# A nanobody against a DNA methylase, side chain by side chain

Our starting design is a 118-residue nanobody, modelled against a helix and a neighbouring strand of a DNA methylase from the FCB group of bacteria.

The target, possibly one domain of the enzyme: MEIKKGYLSYNKTLKEKSRKLRNNSTLGEVLLWKQLRAGQMKGYKLNRQKPLGNYIVDFYCKKLNLVIEIDGKSHLLEPELDVIREQYLESLGLSVIRVTEMEVRKNMIHVLYVIESFIEQFEDSQESPVSR

The starting nanobody: EVQLVESGGGVVQPGGSLRLSCAASGFIFSLEIMYWYRQAAGIERELIATINYRGRKFYVDSVKGRFTISRDNSENTMYLQMNSLRAEDTGLYYCARLKGLTFGKKYWGQGTLVTVSS

Backbone model:
């Protein structure tokens, strides 16, 4: 995990805001969290509503350098803002999986398939420095 | 430039078979999750099948057992073998790749038309 250390990585004000957001999670966030919590995804622990810089991300795994974001059905009303957020997270060395609320509610098996596929690719890249 | 080009569509009788191809270029095909979608007239595109870089496959219930997705990484080509075709399988078939890891954003091919008519 290559997150720049300092006050921006763990802002006290964002910690309080993150706590409030966890108490007011959307249905999609609740449903996906039920699948991710307690290391259910191949043993990786994720945090929800994690402050990173000036953003609070929905789900985060340090060991995977991974952020998972749930967008609403009408998300992307401002596509440039979505690109800016993604570019910022990538500048921190993070990969971003972005799902829609509808995919989580209606196609959870597929959402988990993509997350598992990311983990598989991550693990394969860690096992052999030269075999490929 | 990411490019996806579907082929193999056509007119077939119910119960028949077709094999669709998706030729890919402009990215490292072997590292990507690849998708087949279809779209009937007046309906939103629907996911049909997907295949990841290890070849692990996912199918929606409506095609499971009748369709087989596969890939040939040496040819940068994905396939969809469609058997036991039905009238409701008629539509425009698209291959796709996620733009980054964002479900709501994809690179799409132009589509290939499949018509199942009695």
């Amino acid at each position: 995990m290559e997150i720049k250390k300092g006050y921006l990585s763990y802002n006290k004000t964002l910690k309080e805001k993150s706590r409030k957001l966890r108490n007011n999670s959307t249905l999609g966030e609740v449903l996906l969290w039920k699948q991710l919590r307690a290391g259910q995804m191949k043993g990786y622990k994720l945090n929800r509503q994690k402050p990173l810089g000036n953003y609070i991300v929905d789900f985060y795994c340090k060991k995977l350098n991974l952020v998972i974001e749930i967008d609403g059905k009408s998300h992307l009303l401002e596509p440039e803002l979505d690109v800016i957020r993604e570019q910022y997270l990538e500048s921190l060395g993070l990969s971003v999986i972005r799902v829609t609320e509808m995919e989580v509610r209606k196609n959870m098996i597929h959402v988990l398939y993509v997350i598992e596929s990311f983990i598989e690719q991550f693990e394969d890249s860690q096992e052999s420095p030269v075999s490929r | 430039e990411v490019q996806l080009v579907e082929s193999g569509g056509g007119v077939v009788q119910p119960g028949g078979s077709l094999r669709l191809s998706c030729a890919a270029s402009g990215f490292i095909f072997s590292l990507e999750i690849m998708y087949w979608y279809r779209q009937a007239a007046g309906i939103e595109r629907e996911l049909i099948a997907t295949i990841n870089y290890r070849g692990r496959k996912f199918y929606v219930d409506s095609v499971k057992g009748r369709f087989t997705i596969s890939r040939d990484n040496s040819e940068n080509t994905m396939y969809l073998q469609m058997n036991s075709l039905r009238a409701e399988d008629t539509g425009l078939y698209y291959c796709a790749r996620l733009k980054g890891l964002t479900f709501g954003k994809k690179y799409w091919g132009q589509g290939t038309l499949v018509t199942v008519s009695s």

We number each chain sequentially, without an antibody scheme. The nanobody's CDR2 lies along the target helix from Ile109 to Asp124, with support from CDR1 and one framework residue. CDR3 makes backbone hydrogen bonds with the strand at target Arg98 and packs against both strand and helix. Every structure and effect we discuss comes from computation on the interface, with nothing measured at the bench.

## Contacts with the strand and helix

We begin in CDR3 with p.Phe103Leu, and the predicted effect is positive. Like phenylalanine, leucine bonds through its backbone to target Arg98 and rests against target Val99, Glu103, His110, Val111 and Val114. The smaller side chain may fit this valine-rich patch more easily, though the unchanged contacts cannot confirm that. This mutant becomes the running best, the design on which we build and against which we compare.

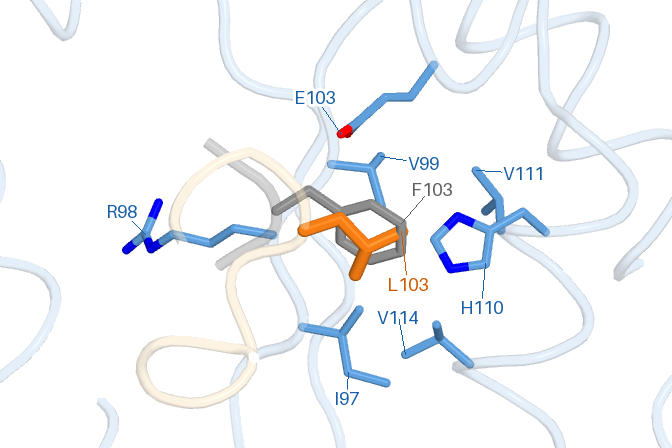
Here is p.Phe103Leu, old side chain gray and new one orange, with target residues including Arg98, Val99, Val111 and Val114 in blue. Each close-up shows one of several predicted models, with close polar atoms joined by dashes; a bond that most other predictions lack is treated as absent in the text.

Next we pair p.Asn52His with p.Leu98Trp, and the mutant scores far below the running best. In CDR2, Asn52 hydrogen-bonds to target Tyr113, Ser117 and Glu120, while Leu98 in CDR3 only grazes target Val114. The mutant cannot be placed reliably on the target, so we can neither describe its contacts nor divide the blame.

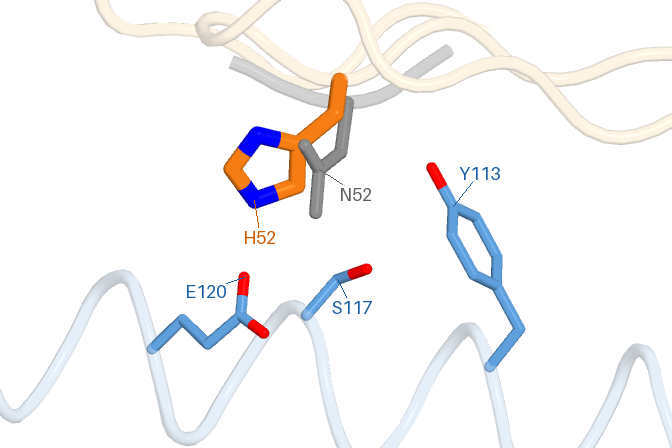
The p.Asn52His site is shown with target Tyr113, Ser117 and Glu120.

With p.Tyr53Arg, the predicted effect is neutral. This CDR2 tyrosine packs against and hydrogen-bonds to target Glu120, Gln121 and Asp124. Arginine keeps only the packing with Gln121, and binder Leu103 loses touch with target His110. The contacts do not explain why this costs so little. Tyrosine stays.

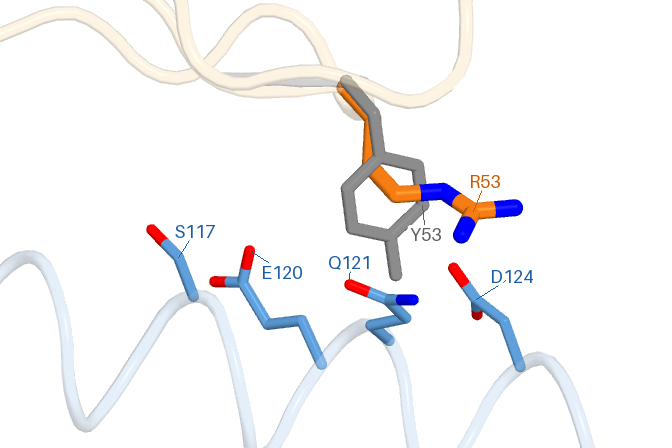
We see p.Tyr53Arg beside target Glu120, Gln121 and Asp124.

Further along CDR2, p.Phe58Leu is computed to be favorable. Both residues lie against target Ile109, His110 and Tyr113, so the aromatic ring appears unnecessary, and a compact aliphatic group may settle there better. We carry Leu58 forward.

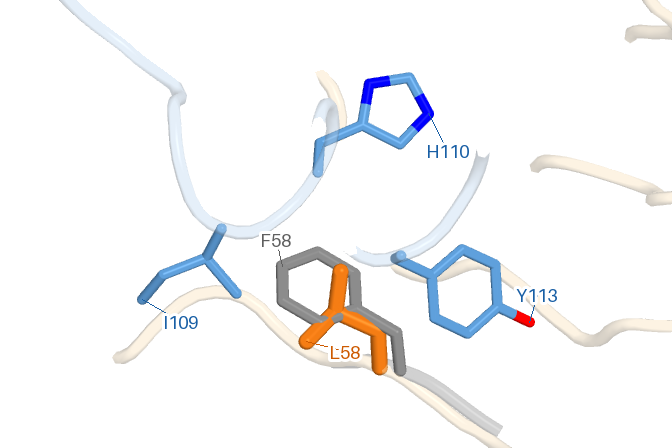
Target Ile109, His110 and Tyr113 appear around p.Phe58Leu.

In CDR1, p.Ile33Met scores about level with the running best. Methionine covers the same target residues as isoleucine, Tyr113, Val114 and Ser117, while binder Leu101 loses contact with target Val96. Either hydrophobic shape seems to serve, and we keep isoleucine.

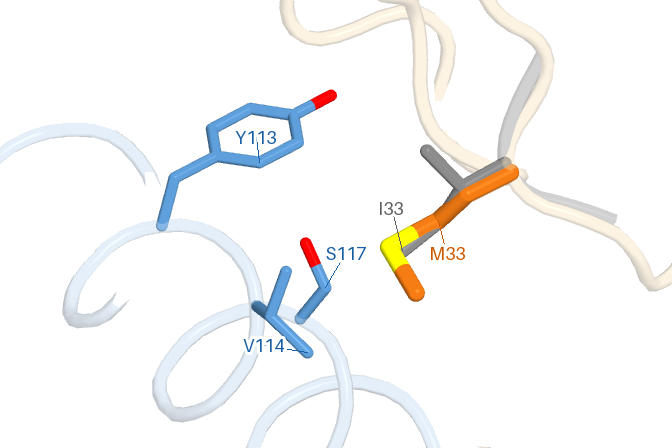
This view shows p.Ile33Met with target Tyr113, Val114 and Ser117.

Nearby, p.Leu31Ala is expected to leave affinity much as it is. Leucine just brushes target Gln121, and alanine hydrogen-bonds to it through the backbone, which suggests that the side chain contributes little. Leucine remains.

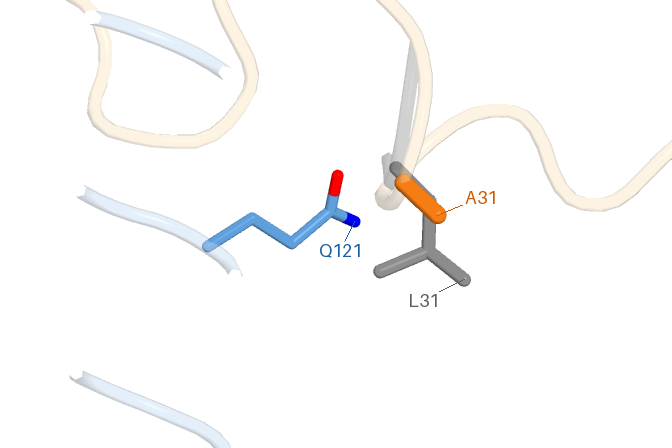
Target Gln121 is drawn next to p.Leu31Ala.

Back in CDR3, p.Leu101Phe is computed to be neutral. The ring preserves the packing with target Ile97 and Phe118 and trades Val96 for Val114, while the backbone bond to target Arg98 holds. That looks like an even exchange of hydrophobic contacts, and the running best is unchanged.

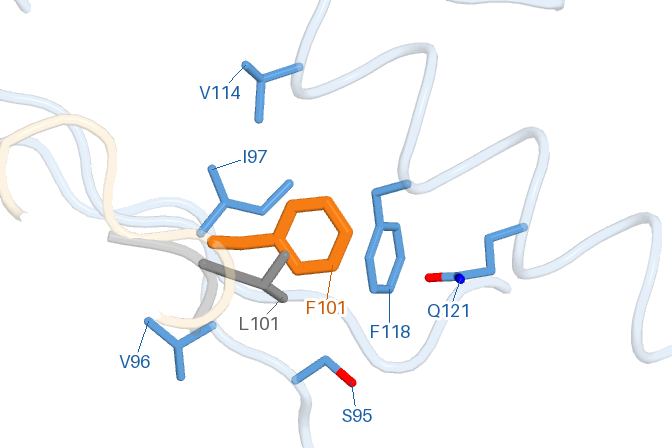
Here p.Leu101Phe sits among target Val96, Ile97, Val114 and Phe118.

## The helix's polar face and the rim of the site

Together, p.Ile33Thr and p.Asn52Ser are expected to reduce affinity sharply. Threonine hardly reaches target Tyr113 and Ser117 and loses Val114, all of which isoleucine covers. Serine retains the backbone bond to target Tyr113 but gives up asparagine's packing and its hydrogen bonds to Ser117 and Glu120. Both smaller side chains probably fall short of the helix, though we cannot separate their effects. Neither is kept.

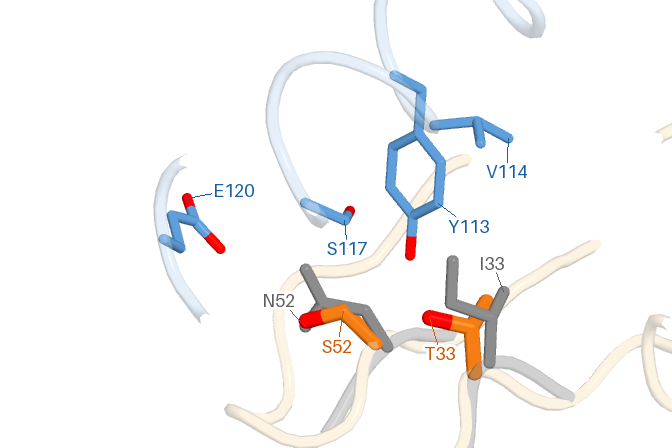
Both p.Asn52Ser and p.Ile33Thr are shown with target Tyr113, Val114, Ser117 and Glu120.

Now take p.Tyr53His with p.Gly104Ser, a mutant that scores above the running best. Histidine packs against target Glu120 and Gln121 as tyrosine does, but hydrogen-bonds to Asp124, whereas tyrosine in the current model bonds to the Gln121 backbone. In CDR3, serine keeps glycine's backbone bond to target Glu103. A better polar fit or a stiffer loop could be responsible, so the pair shares the credit, and both go forward.

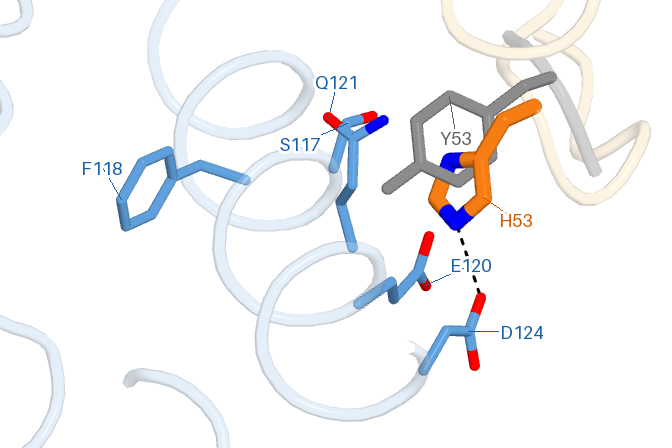
This close-up places p.Tyr53His near target Glu120, Gln121 and Asp124.

At that new serine, p.Ser104Tyr makes little predicted difference. Tyrosine keeps the backbone bond to target Glu103, adds a hydrogen bond to Asp71, and packs against Asp71, Arg98, Val99 and Thr100. Perhaps the cost of burying polar groups offsets the added contact. We stay with serine.

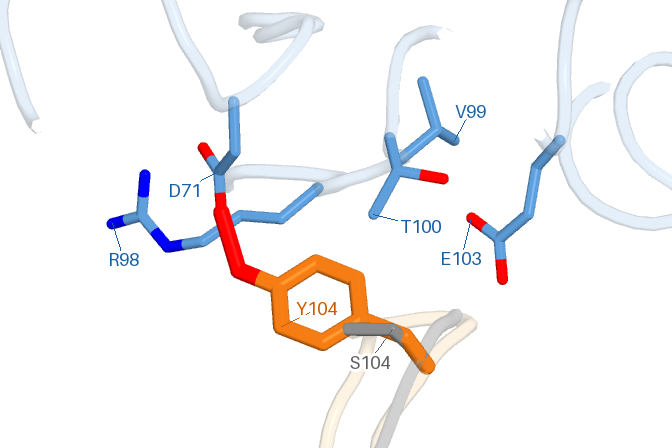
Around p.Ser104Tyr are target Asp71, Arg98, Val99, Thr100 and Glu103.

Returning to CDR1, we find that p.Leu31Tyr scores on a par with the running best. Leucine by now makes its own backbone hydrogen bond to target Gln121. Tyrosine simply repeats it and is not adopted.

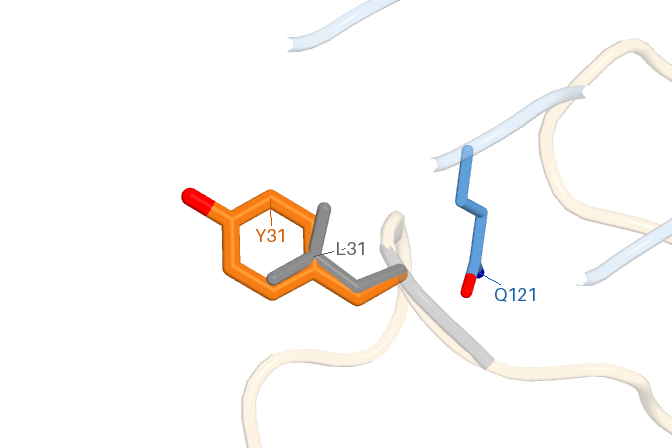
We see p.Leu31Tyr alongside target Gln121.

For p.Leu31Phe, the computed effect is neutral too, and leucine stays. The bond to target Gln121 persists, and because it uses the binder's backbone, it plausibly explains why small, branched and aromatic residues fare alike.

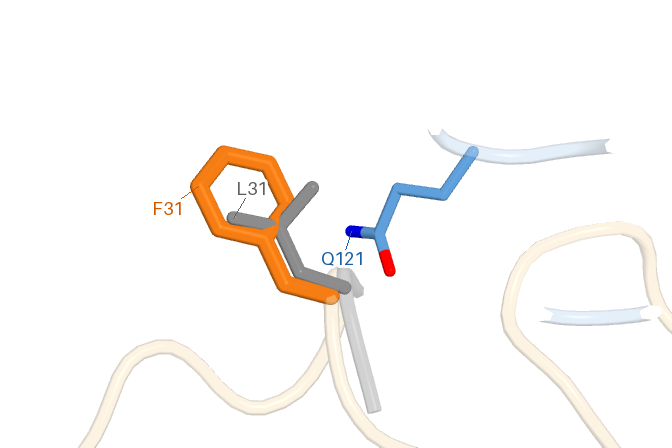
Target Gln121 is shown with p.Leu31Phe.

## CDR2 and the acidic end of the helix

The combination of p.Asn52Pro and p.Arg54Tyr is computed to be strongly unfavorable. Proline, which has no hydrogen-bond donor, still touches target Tyr113 but makes none of asparagine's hydrogen bonds. Tyrosine packs against target Glu120 and Asp124 without arginine's salt bridges to Glu123 and Asp124. Binder His53 also loses its contacts with Glu120 and Asp124, and binder Arg56 its bridge to Glu120, suggesting that the loop as a whole is disturbed. We set the pair aside.

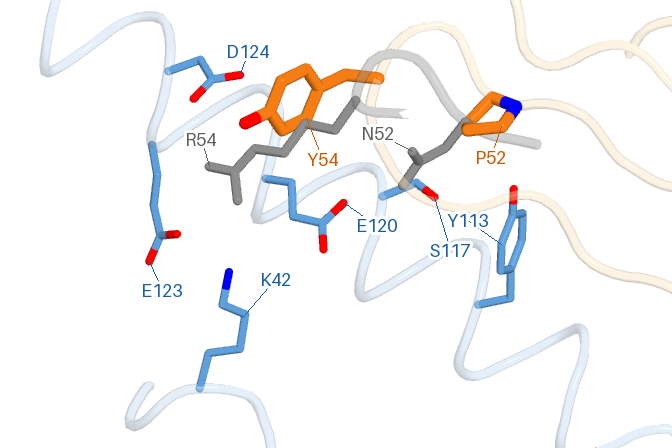
Here are p.Arg54Tyr and p.Asn52Pro with target Tyr113, Ser117, Glu120, Glu123 and Asp124.

Predicted affinity holds steady with p.Arg56Lys. Lysine preserves the contacts with target Tyr113 and the salt bridges to Glu116 and Glu120, losing only a hydrogen bond to Ser117. The charge seems to matter more than that bond. Arginine remains.

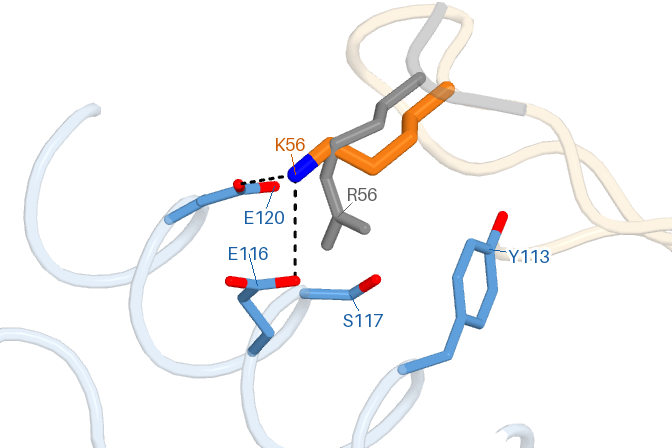
This view shows p.Arg56Lys with target Tyr113, Glu116, Ser117 and Glu120.

When p.Leu31Tyr accompanies p.Asn52His, the predicted effect is strongly negative. Tyr31 keeps the backbone bond to target Gln121. His52 packs against target Tyr113 and Ser117 but lacks all of asparagine's hydrogen bonds. Around it, binder His53 shifts from target Asp124 to Ser117, binder Arg54 gains a bridge to Glu120, and framework Leu47 leaves target His110. Since p.Leu31Tyr alone is neutral, histidine is the likely cause, perhaps because its ring cannot reproduce the amide's geometry. Neither mutation goes forward.

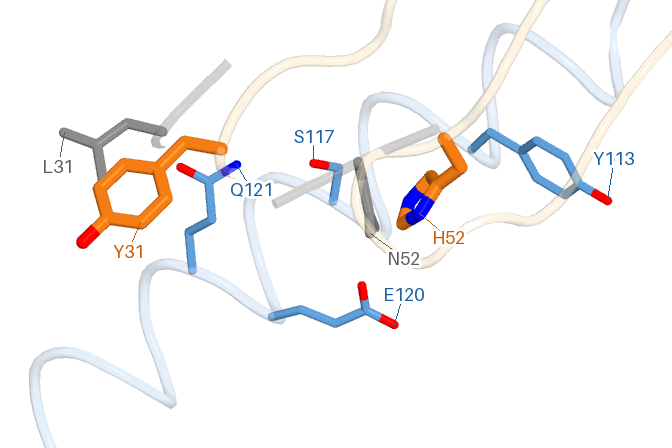
Target Tyr113, Ser117, Glu120 and Gln121 are drawn with p.Asn52His and p.Leu31Tyr.

The mutant p.Arg54His scores about the same as the running best. Histidine gives up the salt bridges to target Glu123 and Asp124, but packs against Glu120 and Asp124 and hydrogen-bonds to the latter. It also removes a positive charge near target Lys42, which may compensate. We keep arginine.

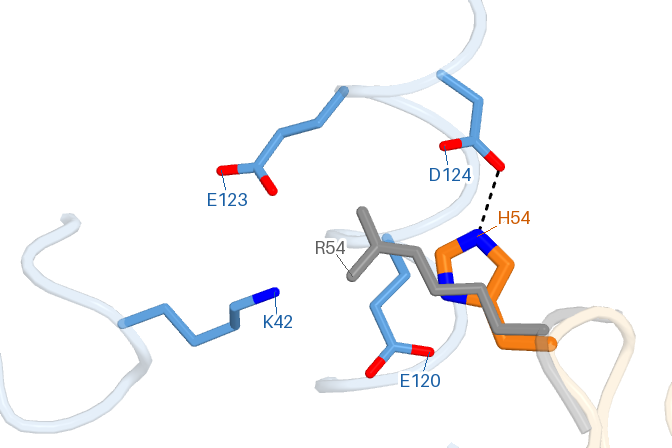
We see p.Arg54His among target Lys42, Glu120, Glu123 and Asp124.

## The whole interface

The best design in the series carries p.Tyr53His, p.Phe58Leu, p.Phe103Leu and p.Gly104Ser. It scores far above the start, and its interface is predicted with confidence.

Its sequence: EVQLVESGGGVVQPGGSLRLSCAASGFIFSLEIMYWYRQAAGIERELIATINHRGRKLYVDSVKGRFTISRDNSENTMYLQMNSLRAEDTGLYYCARLKGLTLSKKYWGQGTLVTVSS

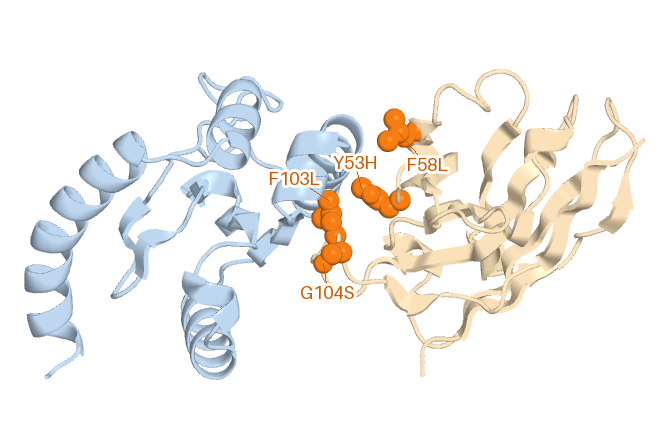
The final complex shows the target in pale blue and the binder in pale orange, with side chains that differ from the start as orange spheres.

So what does this target want? Along the helix, the predictions favor a polar CDR2 built around Asn52, with a positive residue at binder position 56 facing target Glu116 and Glu120, and arginine or histidine at 54. They also favor His53 and Ser104, at least as a pair.

For packing, they prefer leucine to phenylalanine at binder positions 58 and 103. They accept isoleucine or methionine at 33 and leucine or phenylalanine at 101, with the CDR3 backbone paired to target Arg98. Extra bulk at binder position 31 or 104 brings no predicted gain.

Above all, they argue against replacing binder Asn52. It never changes alone here, but every mutant that loses it scores far below the running best.